The target is a phage structural component with this sequence: MTEDDISPLLEHLAGGQVYPYVAPLTSNGEPSLTPPWVVFSIISDVSSDVLCGQAESRVSVQIDVYSLDIIEARTIRDMALQAVMPLNPANVSKIPGYEPENRYYRASLEFQVVA

The starting design is a 65-residue minibinder: SERLRREFRRKMYAVQRRPTPELVREALAVLERLIEEAAANPGLYRAYRDYREFYEQLLARLEAL

The two are predicted to dock like this:
């Protein structure tokens, strides 16, 4: 699984402001982006070999939605969950967050895909 | 390529920590290759073009100092 498998599912969110790993933001906290935006990350591909000869690969994916409006952030996160259903996500976690210095709300989604 | 994607990610972090014209030019060079590779993936293509626009503006600001 690579970014090519995830990006097409999410590209319609947040007006198309969807970025892998790092969003293009200024260092002084003034965004070059207008909220909302979405960041997605592939957090590892863990293969487990079993003595019975069955192997499975687990990929962890995290999706972070940023907005100045907490309801908007949560709404887009819920839309992201629906958008990734074709991947058959497992162990879905919804994680709230807040960036106090810039006052961005963060609504995060974490799940695993067995490949 | 995954190698170019990892290299660009490292360059992004380096620029965030200490933006210099040299680091920004290095990031832009890798980014041009990623844009060519992503031509068939509209979401990634758009993301990389957004990065390019951002880094070009940053470079212009750094060089004006």
């Amino acid at each position: 699984m690579t970014e090519d498998d995830i990006s097409p599912l999410l590209e319609h969110l947040a007006g198309g402001q969807v970025y892998p790993y790092v969003a293009p933001l200024t260092s002084n906290g003034e965004p070059s982006l207008t909220p909302p935006w979405v960041v997605f990350s592939i957090i590892s591909d863990v293969s487990s070999d079993v003595l019975c000869g069955q192997a499975e690969s687990r990929v962890s994916v995290q999706i972070d939605v940023y907005s100045l409006d907490i309801i908007e952030a949560r709404t887009i996160r819920d839309m992201a969950l629906q958008a990734v259903m074709p991947l058959n996500p497992a162990n879905v976690s919804k994680i709230p967050g807040y960036e106090p210095e810039n006052r961005y709300y963060r609504a995060s989604l974490e799940f695993q895909v067995v490949a | 390529s995954e190698r170019l994607r990892r290299e660009f990610r490292r360059k992004m972090y380096a620029v965030q920590r200490r933006p210099t014209p040299e680091l920004v030019r290095e990031a832009l060079a890798v980014l041009e290759r990623l844009i060519e590779e992503a031509a068939a993936n509209p979401g990634l293509y758009r993301a990389y073009r957004d990065y390019r626009e951002f880094y070009e503006q940053l470079l212009a600001r750094l060089e004006a100092l």

The site combines an acidic helical stretch of the target (Glu3, Asp4, Ser7, Glu11) with a more hydrophobic strand and loop, from Tyr19 through Leu25. On the binder, helix 1 places Arg5 against the acidic stretch and Arg9, Met12 and Tyr13 against the loop. Binder Asn41 reaches target Asp4 from just before helix 3, and that helix runs across the site with Leu44, Tyr51 and Phe54. All structures and binding outcomes here are computed rather than measured. Each round edits the parent sequence, meaning the best design so far.

Round 1 is Arg5Glu, and when it is modeled, the complex is strongly destabilized. Binder Arg5 forms salt bridges with target Glu3 and Asp4, whereas the variant has no reliable placement on the target. Glutamate probably turns that attraction into repulsion.

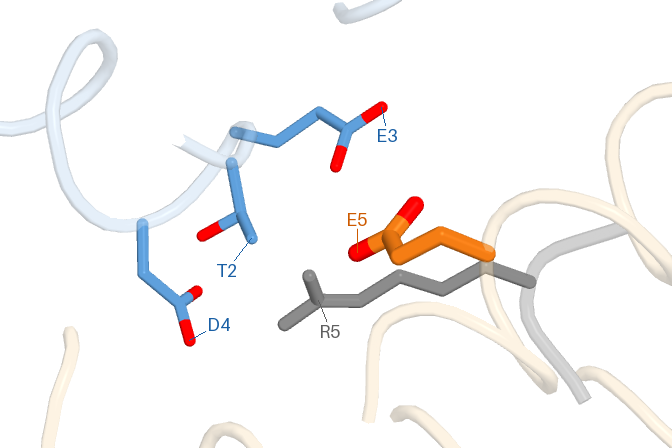
Arg5Glu near target Thr2, Glu3 and Asp4, with the old side chain gray, the new one orange and target residues blue. These views use one predicted model apiece and draw its polar contacts as dashes; the description keeps to bonds found in a majority of the models.

In round 2, with Arg5Tyr, predicted binding goes far down. Again, no convincing complex emerges. Tyrosine is large but neutral, which suggests that losing the positive charge is costly even without adding a negative one.

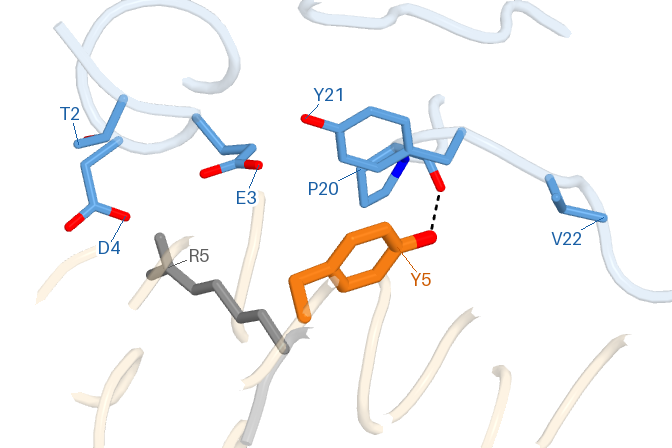
Arg5Tyr with target Glu3, Asp4, Tyr21 and their neighbors.

Round 3 puts Phe54Tyr in helix 3, greatly weakening predicted binding. Binder Phe54 rests against target Pro24, Leu25 and Thr26. The added hydroxyl may be hard to accommodate there, though the variant's position is too uncertain to identify a clash.

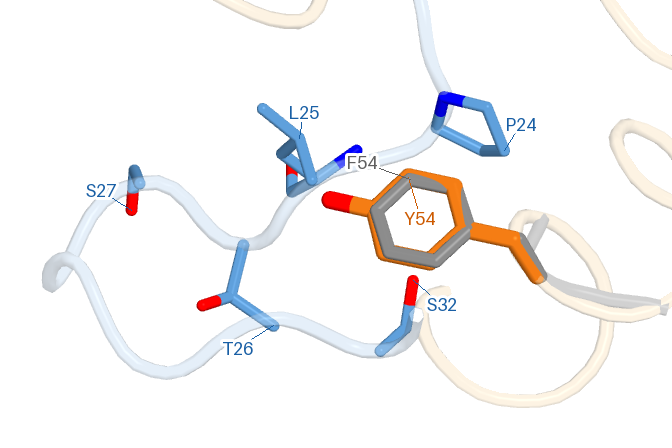
Phe54Tyr laid onto the earlier design's pose, beside target Pro24, Leu25 and Thr26.

The round 4 sequence, containing Tyr51Val, is predicted to bind far more loosely. Binder Tyr51 lies against target Tyr19, Pro20, Val22 and Pro24, and hydrogen bonds to the backbone of Pro20 and Val22. Valine has neither the ring nor the hydroxyl, which likely explains why no dependable pose appears.

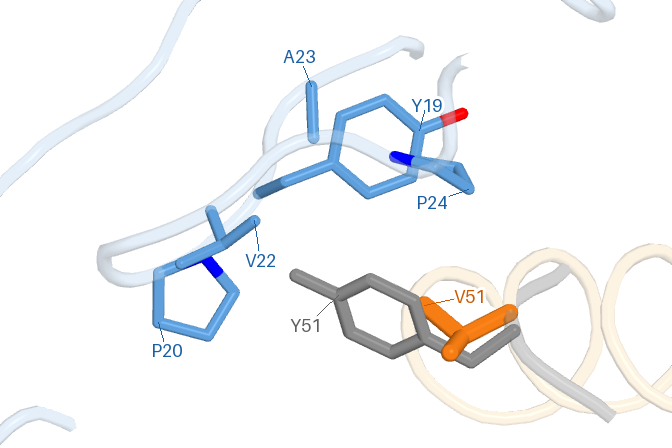
Tyr51Val overlaid on the earlier pose, with target Tyr19, Pro20, Val22 and Pro24.

In round 5's Leu44Ile variant, the binder's predicted hold is much weaker. Leu44, early in helix 3, sits against target Glu3 and Ser7, while the variant cannot be placed with confidence. Isoleucine is equally large but branches nearer the backbone, so it may fit this spot or the helix less well.

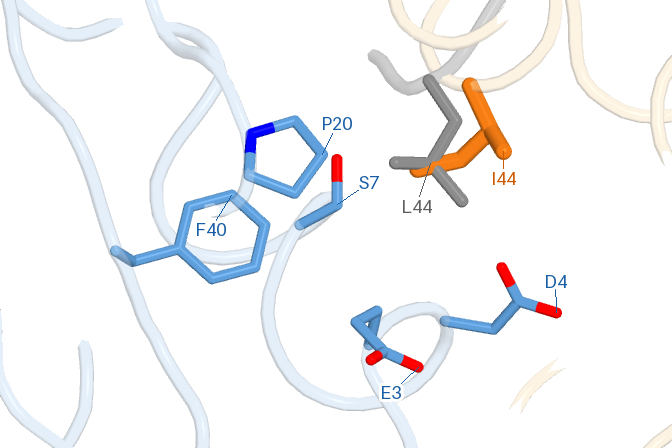
Leu44Ile among target Glu3, Asp4, Ser7, Pro20 and Phe40.

When Tyr51Phe is modeled in round 6, the complex is heavily destabilized and its arrangement becomes uncertain. This edit keeps the ring and removes only the hydroxyl, so it points to the hydrogen bonds with the target backbone as a major part of tyrosine's contribution.

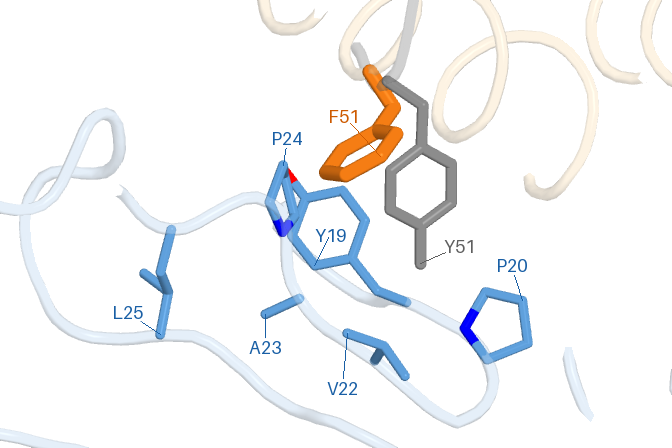
Tyr51Phe superimposed on the earlier pose, near target Tyr19, Pro20, Val22 and Pro24.

With Asn41Phe in round 7, predicted binding stays about where it is. This binder loop position trades a hydrogen bond to target Asp4 for packing against the same residue. The two may roughly compensate, and the parent sequence keeps asparagine.

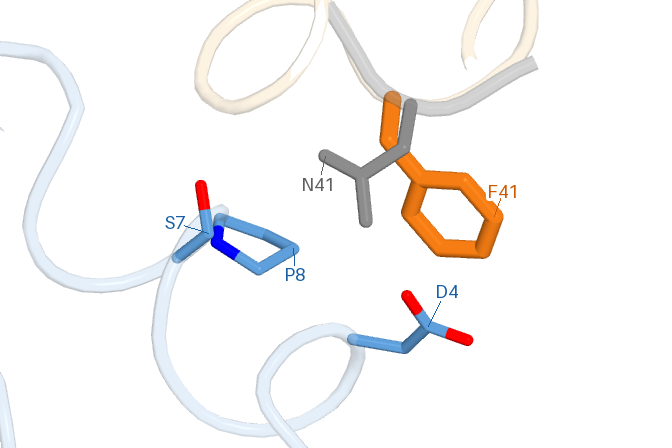
Asn41Phe beside target Asp4, Ser7 and Pro8.

Round 8 introduces Tyr45His in helix 3, which strengthens predicted binding. Neither side chain makes a steady contact with the target, so the contacts do not explain the gain. His45 joins the parent sequence.

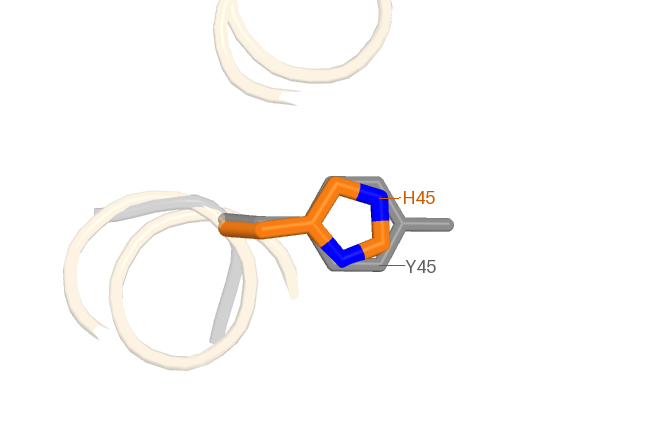
Tyr45His, with no target residue close enough to draw.

The sequence containing Arg6Ala, in round 9, is expected to bind more loosely. This helix 1 position has no consistent target contact before or after. Losing positive charge near an acidic surface could matter, but that is a guess. Arg6 stays.

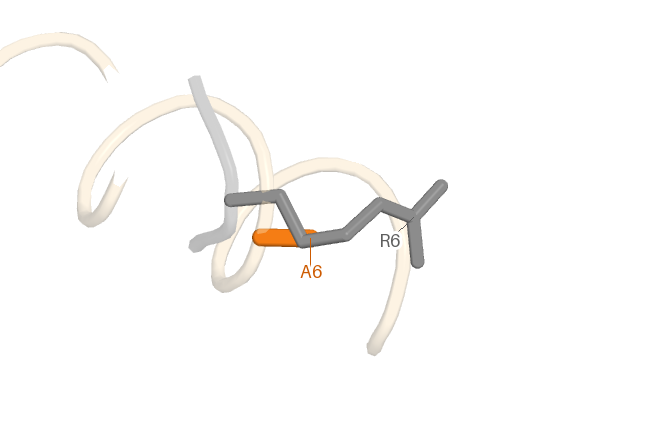
Arg6Ala, with no target residue within drawing range.

In the Arg5Leu variant of round 10, the computed hold is far weaker. Arginine both packs against target Glu3 and pairs with Glu3 and Asp4, while leucine yields no trustworthy pose. A hydrophobic side chain apparently cannot stand in for the charge.

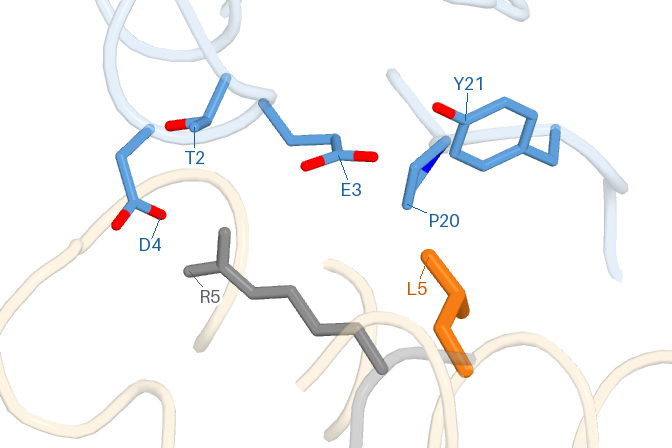
Arg5Leu near target Glu3, Asp4, Pro20 and Tyr21.

When round 11's Met12Gln is modeled, the complex is greatly stabilized. Methionine in helix 1 packs against target Val22, whereas glutamine only grazes it, and binder Arg9 gains a salt bridge to target Glu3. The polar replacement may let the helix settle into better charge pairing, an indirect benefit. Gln12 is carried forward alongside His45.

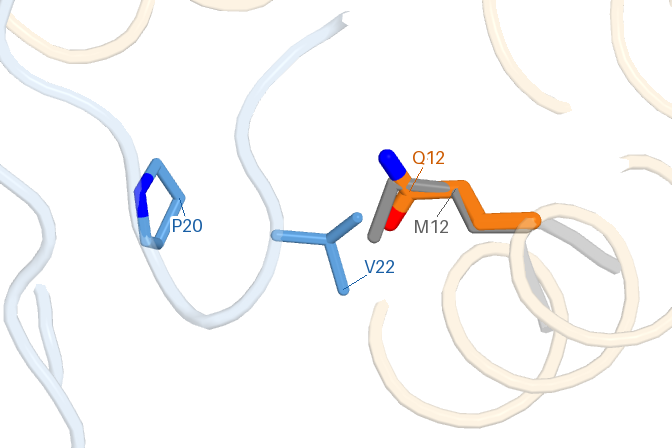
Met12Gln beside target Pro20 and Val22.

With Asn41Asp in round 12, predicted binding drops sharply. The parent's hydrogen bond to target Asp4 gives way to a poorly defined complex. Aspartate has nearly the same shape as asparagine, so the likely trouble is replacing a hydrogen bond donor with a negative charge beside another acid.

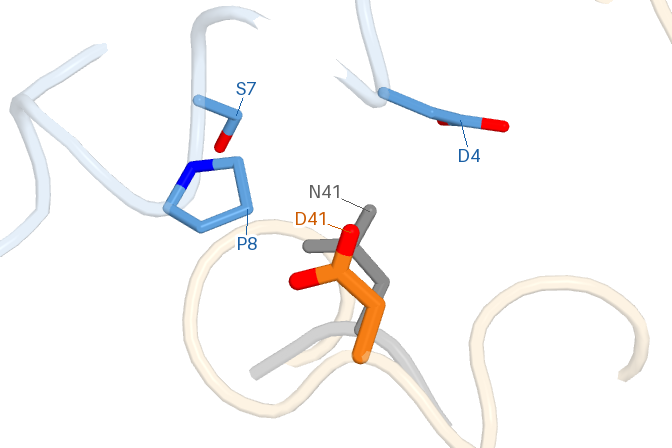
Asn41Asp with target Asp4, Ser7 and Pro8.

Round 13's Phe54His leaves predicted binding essentially as is. Histidine keeps the packing against target Pro24 and Leu25, loses Thr26 and Ser32, and adds a hydrogen bond to the Leu25 backbone. That bond plausibly offsets the smaller ring's reduced coverage. The parent sequence retains Phe54.

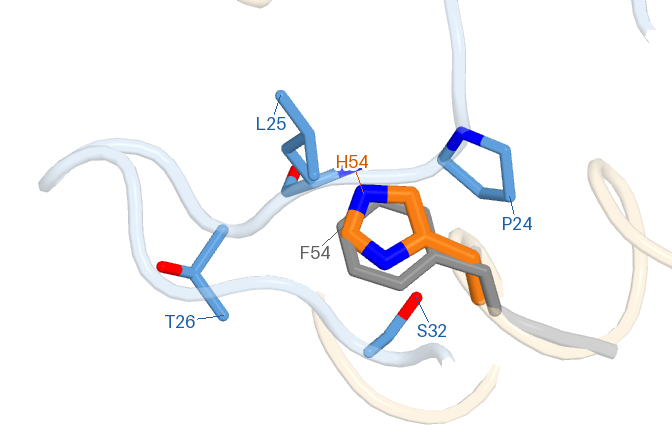
Phe54His beside target Pro24, Leu25, Thr26 and Ser32.

Round 14 repeats Arg5Glu on the updated parent sequence, and the result is predicted to bind far more loosely. This time there is a pose to inspect. Binder Glu5 touches target Tyr21 but sits near the like charge of Glu3, with both of arginine's salt bridges gone. Binder Asn41 also loses its bond to target Asp4. This supports the repulsion inferred earlier.

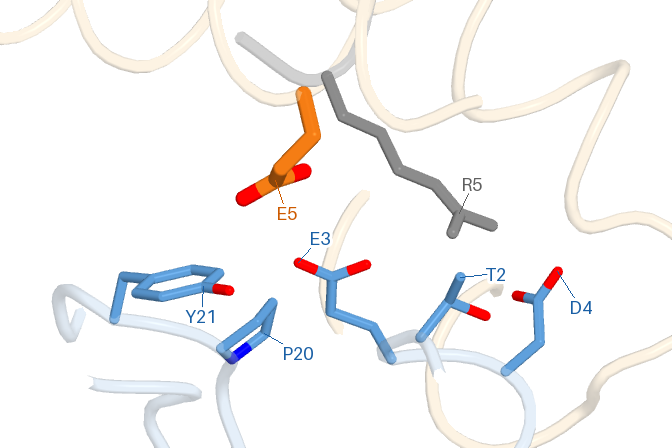
Arg5Glu with target Glu3, Asp4, Pro20 and Tyr21.

In round 15's Tyr51Asn variant, the modeled hold is much weaker. Asparagine only brushes target Tyr19, Val22 and Pro24, the backbone hydrogen bonds disappear, and binder Arg9 loses its bridge to target Glu3. Taken with valine and phenylalanine, this suggests the position needs both a ring and a donor at its far end.

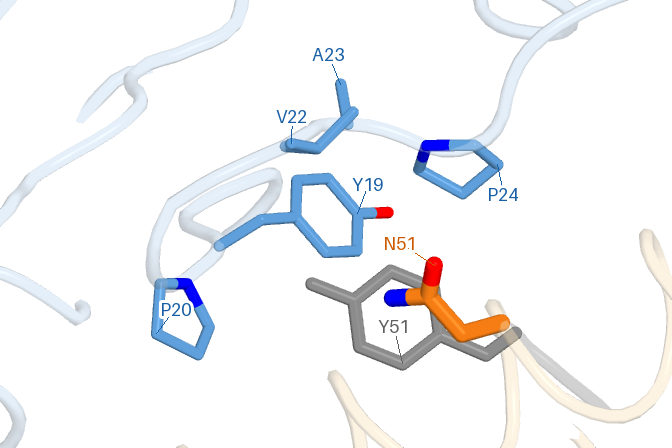
Tyr51Asn among target Tyr19, Pro20, Val22 and Pro24.

When Arg9Asp is modeled in round 16, the complex is severely destabilized. Arginine bridges to target Glu3 and lies against Tyr21, whereas aspartate scarcely reaches Tyr21 and Val22. Binder Arg5 picks up packing against target Tyr21 but loses its bridge to Asp4. Both the shorter reach and the reversed charge probably contribute.

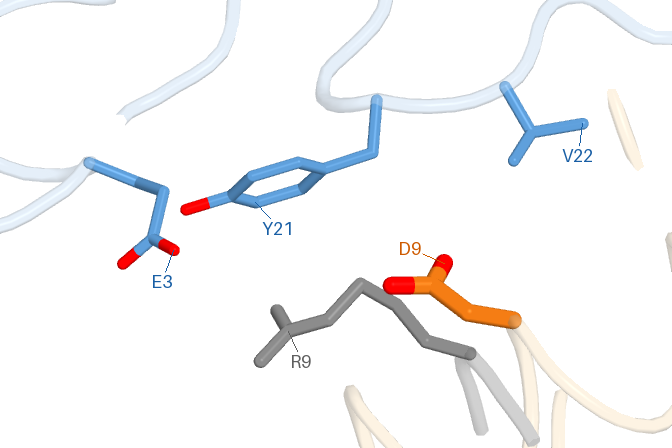
Arg9Asp near target Glu3, Tyr21 and Val22.

With Arg9His in round 17, predicted binding goes down. Histidine preserves the contact with target Tyr21 but not the salt bridge to Glu3. The loss is milder than with aspartate, as you might expect if packing and charge each count.

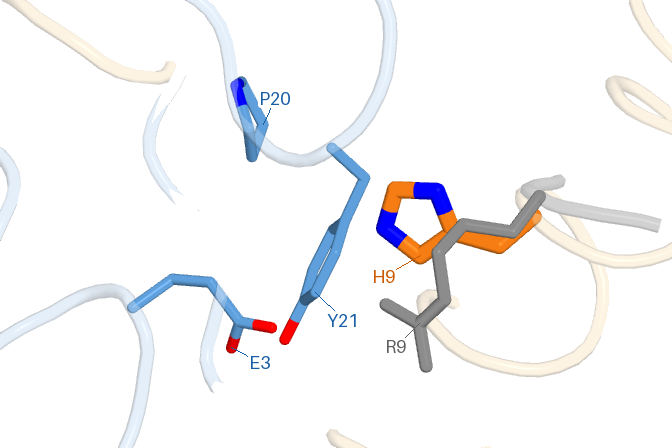
Arg9His near target Glu3, Pro20 and Tyr21.

Round 18's Leu44Thr greatly weakens predicted binding. In this parent, leucine nestles against target Glu3, Asp4, Ser7 and Pro20. Threonine keeps a backbone hydrogen bond to Ser7 and adds a hydrogen bond to Asp4, which binder Asn41 now also packs against, but leucine's packing is gone. Like isoleucine, threonine is beta-branched, so leucine's shape seems to matter more than an extra polar contact.

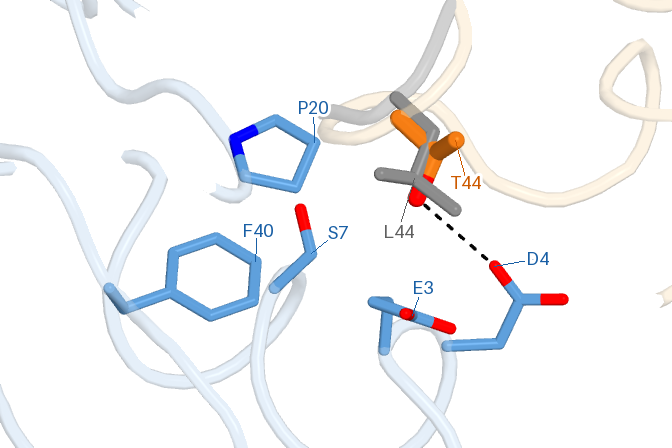
Leu44Thr among target Glu3, Asp4, Ser7, Pro20 and Phe40.

In the Asn41Arg variant of round 19, the binder's predicted hold is stronger. The hydrogen bond to target Asp4 becomes a salt bridge with added packing. Binder Gln16, Phe54 and Leu58 gain contacts with target Leu25, Leu33 and Ser27, respectively, while binder Leu44 loses target Pro20 and binder Phe54 loses target Thr26. Charge is a reasonable explanation, since at this position neutral phenylalanine changes little and aspartate does badly. Arg41 is kept.

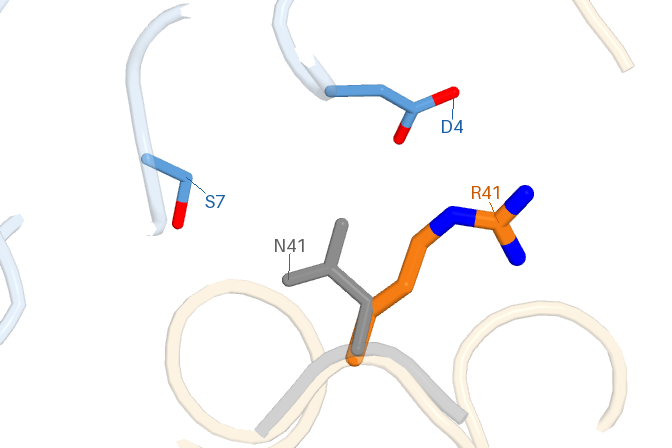
Asn41Arg beside target Asp4 and Ser7.

The best design overall carries Met12Gln, Asn41Arg and Tyr45His. It has a confidently modeled interface and is predicted to bind far better than the starting design: SERLRREFRRKQYAVQRRPTPELVREALAVLERLIEEAAARPGLHRAYRDYREFYEQLLARLEAL

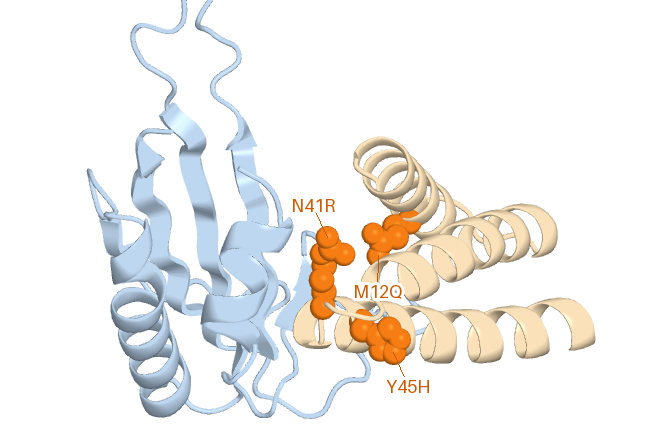
The final complex, with the target pale blue, the binder pale orange and side chains that differ from the start as orange spheres.

For your own binder, the predictions favor long, positive side chains facing target Glu3 and Asp4, here arginines at binder positions 5, 9 and 41. An acid at any of the three is heavily penalized, as are the neutral replacements tried at position 5. They also favor leucine at 44 over the beta-branched isoleucine and threonine.

Along the target's strand and loop, they favor tyrosine at binder position 51, where the ring supplies packing and the hydroxyl reaches the target backbone, so avoid giving up either. Position 54 accepts phenylalanine or histidine but fares poorly with tyrosine. Finally, they prefer glutamine at 12, histidine at 45 and arginine at 6, even though these binder residues make little or no steady contact with the target.